# Designing a minibinder for a bacterial glyoxalase-family enzyme

How can a small protein grip a surface that mixes exposed backbone, greasy side chains and charges of both signs? Hydrogen bonds need alignment, nonpolar groups need a close fit, and buried charges need partners. The target posing this problem is a bacterial enzyme of the catechol 2,3-dioxygenase-like lactoylglutathione lyase family. All structures and outcomes here are computed predictions, with no assay behind them.

Target sequence: MINGIKKMDHVGITVPDLAQASLYFKEWFDAEIIGEAWGFKSDDYWMKDYLNVHPRAEIHNIQMMKLPDGTVLELFEYESPDQNVEYPKNSDHGGHHLAFEVDNIDEVVKVLHQNNVPVHGHEATFNDPSADNTKGSFKNIKWIYFQTPWGMDIELVQKL

Starting binder, 94 residues: GDPLLISVVDKEDEEGNPYFDVRVKAGEKQLRFDITLPRPEDEDLSEEEARRVLADTEVEFSNMVRLAQMLFSPEEAEEAISRVLEAYEAYRRR

The starting binder, our first lead, pairs its third strand with target residues I34 to W38 and lays its first helix alongside. Mutations always refer to the binder.

## Step 1: L31M + F33T + E60T + L67V

Problem: What follows from two mutations in the strand and two in the helix?

Solution: Predicted affinity falls. M31 gains packing against target A37, and T33 trades phenylalanine's nonpolar contacts for a hydrogen bond to the backbone of target I34. T60 still touches that isoleucine, but the shorter V67 loses target I62, and binder N63 and M70 also lose contacts. Thinner helix packing may be the cost.

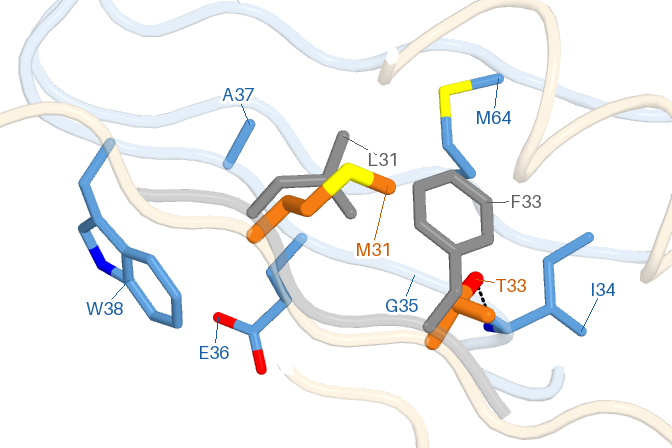
F33T and L31M beside target I34 to W38 and M64, with old side chains gray, new ones orange and target residues blue. Only one of the repeated predictions is pictured each time, with dashes for its possible hydrogen bonds; only those that persist from model to model count as bonds in the text.

## Step 2: K29R + F33L

Problem: Are two conservative strand substitutions tolerated?

Solution: The pair is predicted to be strongly deleterious, with no reliable binding pose. In the lead, K29 rests on target F40, and F33 covers target I34, G35 and M64. Charge and hydrophobicity are preserved, so shape may matter, but the responsible mutation is unclear.

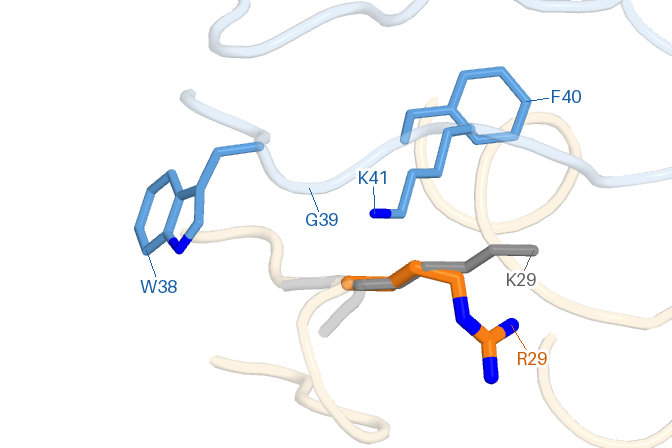
K29R near target W38, G39, F40 and K41.

## Step 3: E28F + F33L + D34L + L71A

Problem: What if nonpolar residues replace two acids while two hydrophobic side chains shrink?

Solution: Predicted affinity falls sharply, and the binder cannot be placed confidently. F28 cannot keep the loop's salt bridge to target K41, and A71 probably cannot reach target F40 as leucine does. F33L recurs, though never alone.

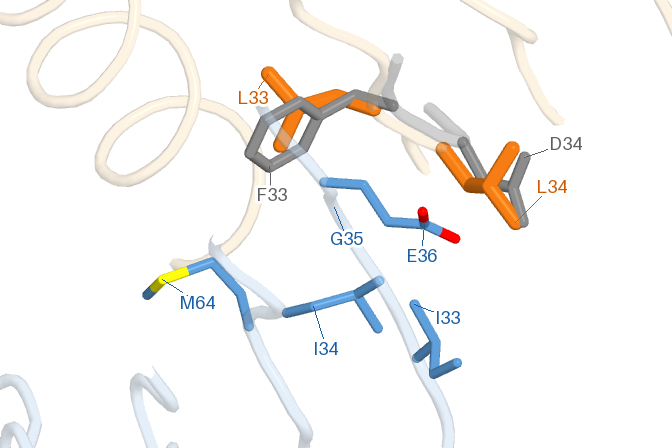
F33L and D34L beside target I33 to E36 and M64.

## Step 4: R32S + L67R

Problem: Can the strand give up an arginine while the helix gains one?

Solution: This is expected to reduce affinity greatly, leaving the pose uncertain. R32 forms a salt bridge with target E36 and lies against W38, roles serine is too short to fill. R67 would bring charge to the nonpolar patch of target I62 and M64.

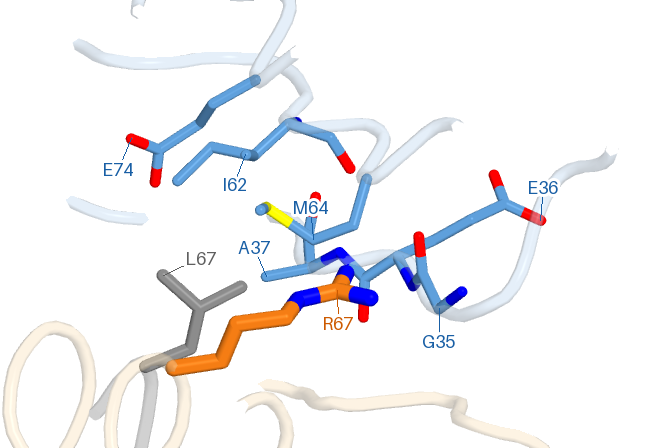
L67R near target I62, M64 and E74, with the variant laid onto the earlier design's pose.

## Step 5: L31M + F33N + D34I + R66Y

Problem: How do three strand mutations fare alongside a tyrosine in the helix?

Solution: Predicted affinity rises, and this becomes the current lead. M31 packs against target A37, and N33 hydrogen-bonds to the backbone of target I34. Binder I34 keeps the strand pairing and adds packing against that same isoleucine. Y66 replaces a salt bridge to target E74 with a hydrogen bond, its ring touching target H10 and M64. Binder E60 gains a salt bridge to target K66 but sits near the like-charged E32, while binder R32 loses its bridge.

Step 1 offered similar contacts at 31 and 33, so I34 and Y66 plausibly contribute, although no mutation is isolated.

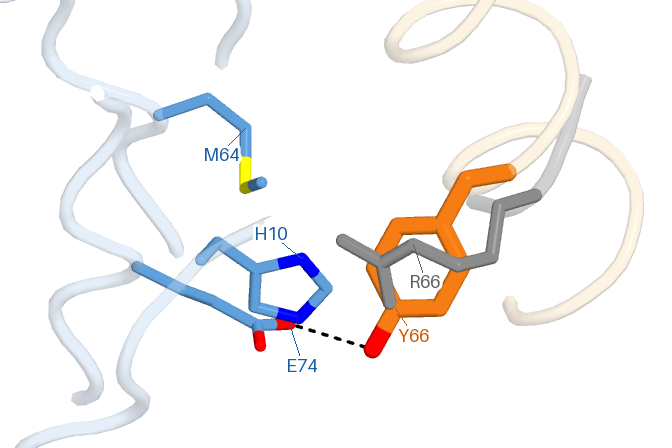
R66Y beside target H10, M64 and E74.

## Step 6: R32K + N33F + I34T + V59I

Problem: What happens when phenylalanine returns with three other mutations?

Solution: The combination is predicted to be deleterious. K32 keeps arginine's contacts, and binder I59 reaches target K66 and G70. F33 recovers its packing but forfeits the hydrogen bond, T34 loses side-chain packing on target I34, and M31 leaves target A37. These strand losses may outweigh the gains.

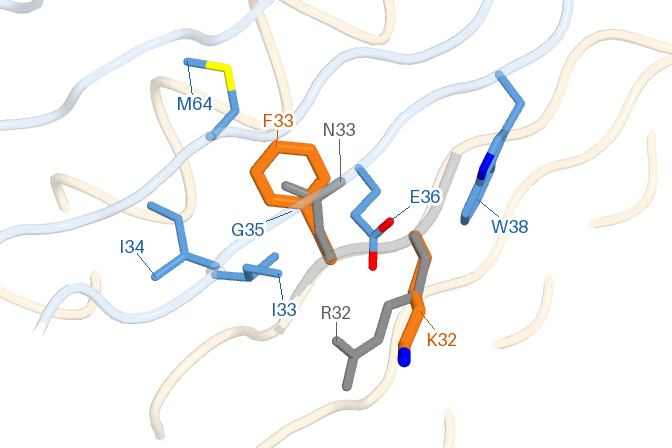
R32K and N33F beside target I33 to E36, W38 and M64.

## Step 7: E60Q + L67I

Problem: Does the helix accept an amide for an acid and an isomer for leucine?

Solution: Predicted affinity falls. Q60 escapes repulsion from target E32 but gives up the salt bridge to K66. I67, branched nearer the backbone, loses target I62 as valine did, and binder L71 loses target A37.

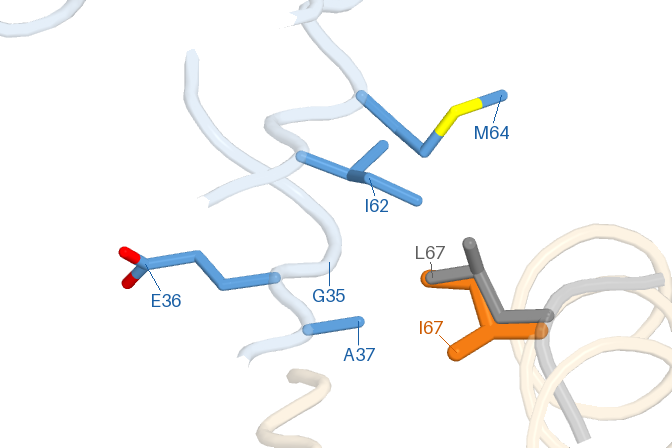
L67I beside target G35, A37, I62 and M64.

## Step 8: R32N + N33Q + D56E + E60W

Problem: How does resizing four interface side chains affect binding?

Solution: A large drop in affinity is predicted, and no dependable pose emerges. N32 offers less surface to target W38, Q33 may overshoot the backbone of target I34, and E56 and W60 alter both partners of target K66. Any of these could contribute.

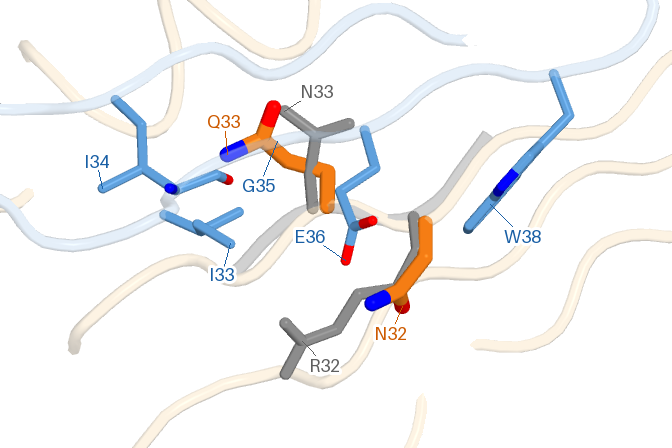
R32N and N33Q near target I33 to E36 and W38, with the variant overlaid on the earlier design's pose.

## Step 9: D56Q + E60Q

Problem: What does neutralizing two helix acids do?

Solution: It is expected to reduce affinity. Both salt bridges to target K66 disappear: Q56 only grazes the target, and Q60 makes no stable contact. Binder R32 regains its bridge to target E36, apparently without compensating. Pairing with the lysine seems worth the nearby repulsion from target E32.

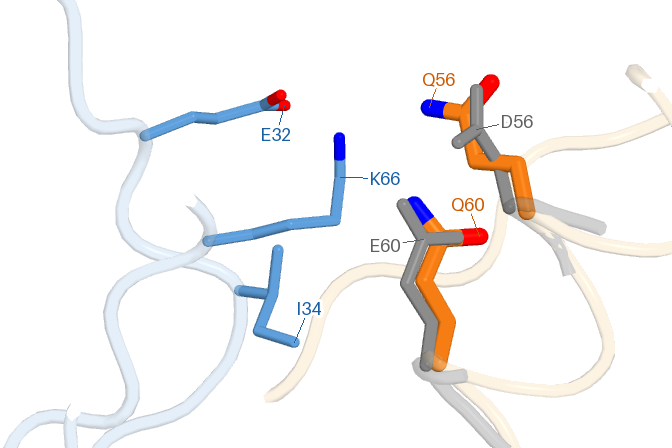
D56Q and E60Q near target E32, I34 and K66.

## Step 10: R32H + D56E + E60L + N63V

Problem: What comes of a strand histidine, a longer acid and two nonpolar helix residues?

Solution: Predicted affinity drops steeply, and the binding mode is unresolved. L60 and V63 might seem suited to target I34, which their predecessors touch. However, L60 cannot pair with target K66, and H32 lacks arginine's reach along target W38.

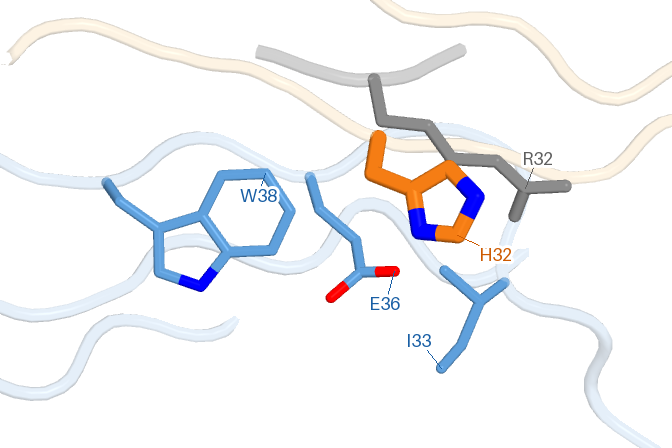
R32H near target I33, E36 and W38, with the variant placed on the earlier design's pose.

## Step 11: V59M + L71W

Problem: Do larger hydrophobic residues suit the helix?

Solution: They are predicted to be deleterious. M59 reaches target I34, K66 and V72. W71 keeps leucine's contacts, adds target W38, I59 and I62, and hydrogen-bonds to the W38 backbone. Yet binder E28 loses its salt bridge, and binder I34 and M70 lose packing. The bulk may shift the rest of the interface.

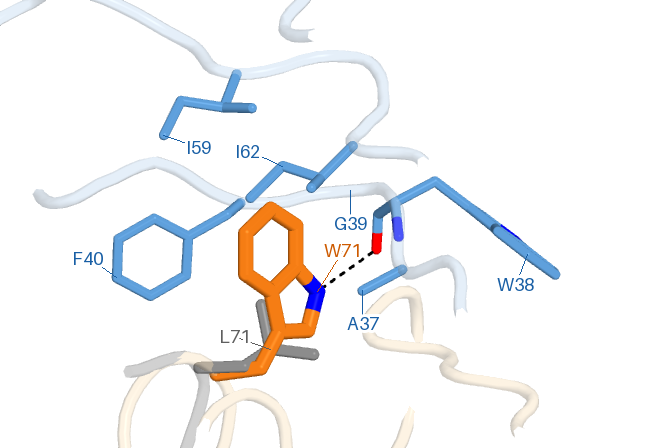
L71W among target A37 to F40, I59 and I62.

## Step 12: E28L + K29N

Problem: What if two charges go where the loop enters the strand?

Solution: The change is predicted to be neutral, so the lead stays. The salt bridge to target K41 vanishes, and both new residues merely brush target W38 and G39. Binder V59 gains a contact while M31 loses one. This bridge appears dispensable, perhaps because water competes for its charges.

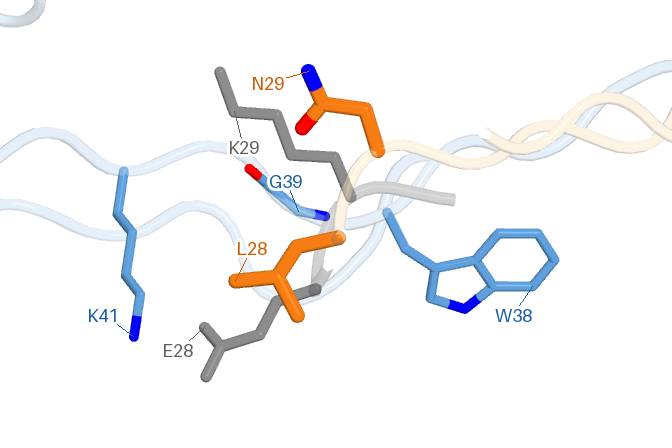
E28L and K29N near target W38, G39 and K41.

## Step 13: E28A + D56N + E60D + L71E

Problem: Can the binder's acids be redistributed?

Solution: Predicted affinity falls greatly, with no trustworthy pose. Step 12 makes position 28 an unlikely cause. More plausibly, neutral N56 and shorter D60 weaken pairing with target K66, while E71 puts charge against nonpolar target A37 and F40.

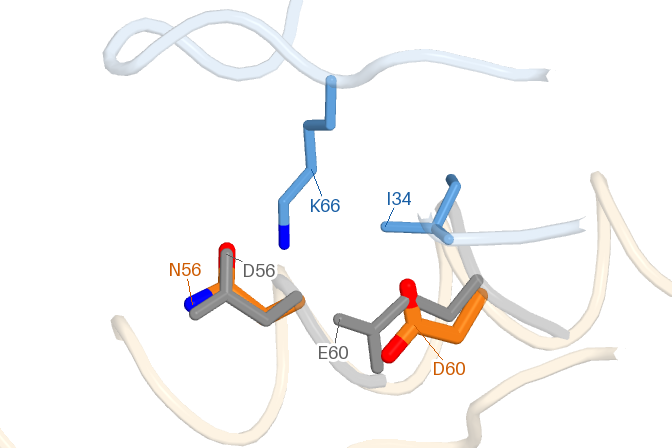
E60D and D56N near target I34 and K66, with the variant superimposed on the earlier design's pose.

## Step 14: L67F + L71Y

Problem: Can aromatic rings replace two helix leucines?

Solution: They are expected to reduce affinity severely. Both keep the leucines' contacts, with F67 adding target E36 and A37 and Y71 adding target I62, while binder M70 loses target F40. The contacts alone do not explain so large a penalty; crowding is one possibility.

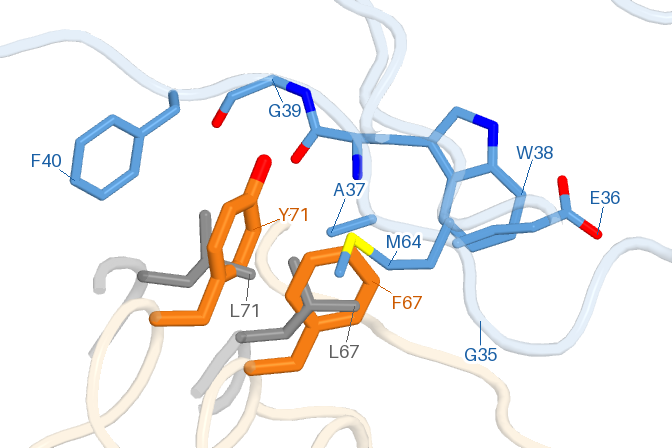
L67F and L71Y beside target G35 to F40 and M64.

## Step 15: K29F + Q30S + R32Q + I34V

Problem: How does the strand respond to one larger and three smaller side chains?

Solution: The set is predicted to be highly deleterious, and its placement is uncertain. Q30 and R32 both lie against target W38, so shortening them probably uncovers that ring. V34 also offers target I34 less surface.

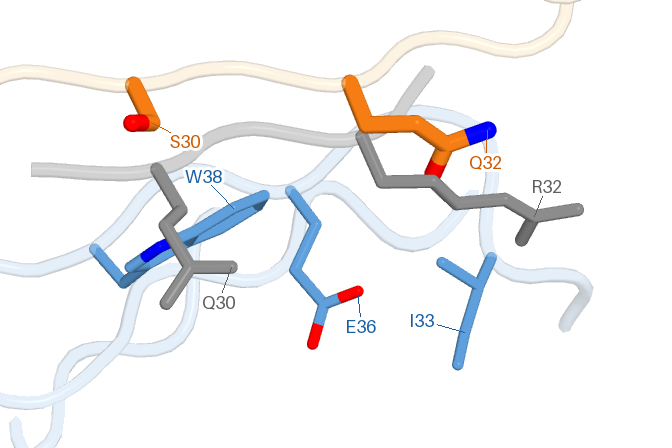
R32Q and Q30S near target I33, E36 and W38.

## Step 16: V59I + Q69R

Problem: What do an extra carbon and an added positive charge do in the helix?

Solution: They are expected to enhance affinity, and both are kept. Binder I59 packs against target G70, which valine only grazes. Binder R32 recovers its bridge to target E36 and binder I34 reaches target E32, though L71 loses target A37. Neither Q69 nor R69 holds a steady target contact, so any effect there may be indirect. V59I also appears in step 6, so it does not guarantee a gain.

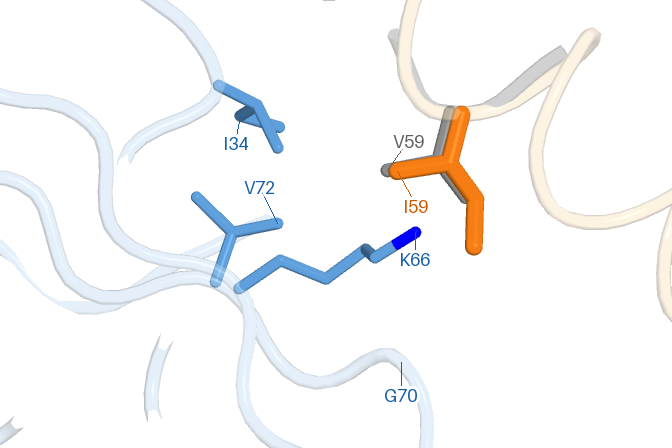
V59I beside target I34, K66, G70 and V72.

## The final design

The best design carries L31M + F33N + D34I + V59I + R66Y + Q69R. Its modelled interface is confident, and its predicted affinity is far above that of the start.

Final sequence: GDPLLISVVDKEDEEGNPYFDVRVKAGEKQMRNIITLPRPEDEDLSEEEARRVLADTEIEFSNMVYLARMLFSPEEAEEAISRVLEAYEAYRRR

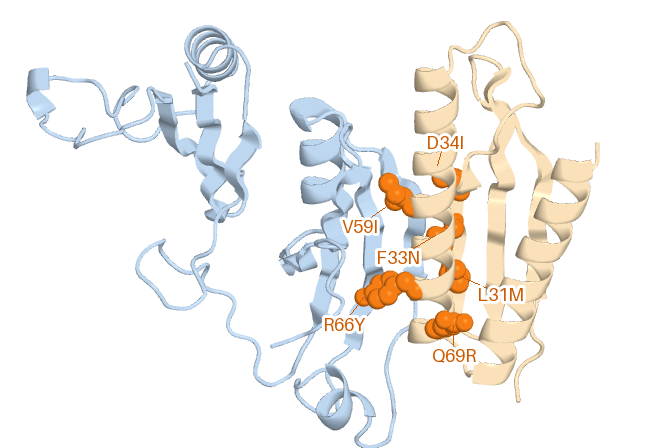
The final complex, with the target pale blue, the binder pale orange and side chains that differ from the start as orange spheres.

## What this target wants

Mutations come in groups, so single-position preferences are inferences. The predictions favor a strand paired through binder positions 30, 32 and 34. Long side chains at 30 and 32 cover target W38, with arginine at 32 also reaching target E36. Methionine at 31 meets target A37, asparagine at 33 bonds to the backbone of target I34, and isoleucine at 34 packs on its side chain.

On the helix, they favor acids at 56 and 60 for target K66, isoleucine at 59 beside target G70, and tyrosine at 66 for target H10, M64 and E74. Leucines at 67 and 71 suit target M64 and F40, supported by binder N63 and M70. Positions 28 and 29 appear more tolerant.

The predictions argue against shortening R32, neutralizing the two acids, or placing charges or aromatic rings at 67 and 71, even when the rings add contacts.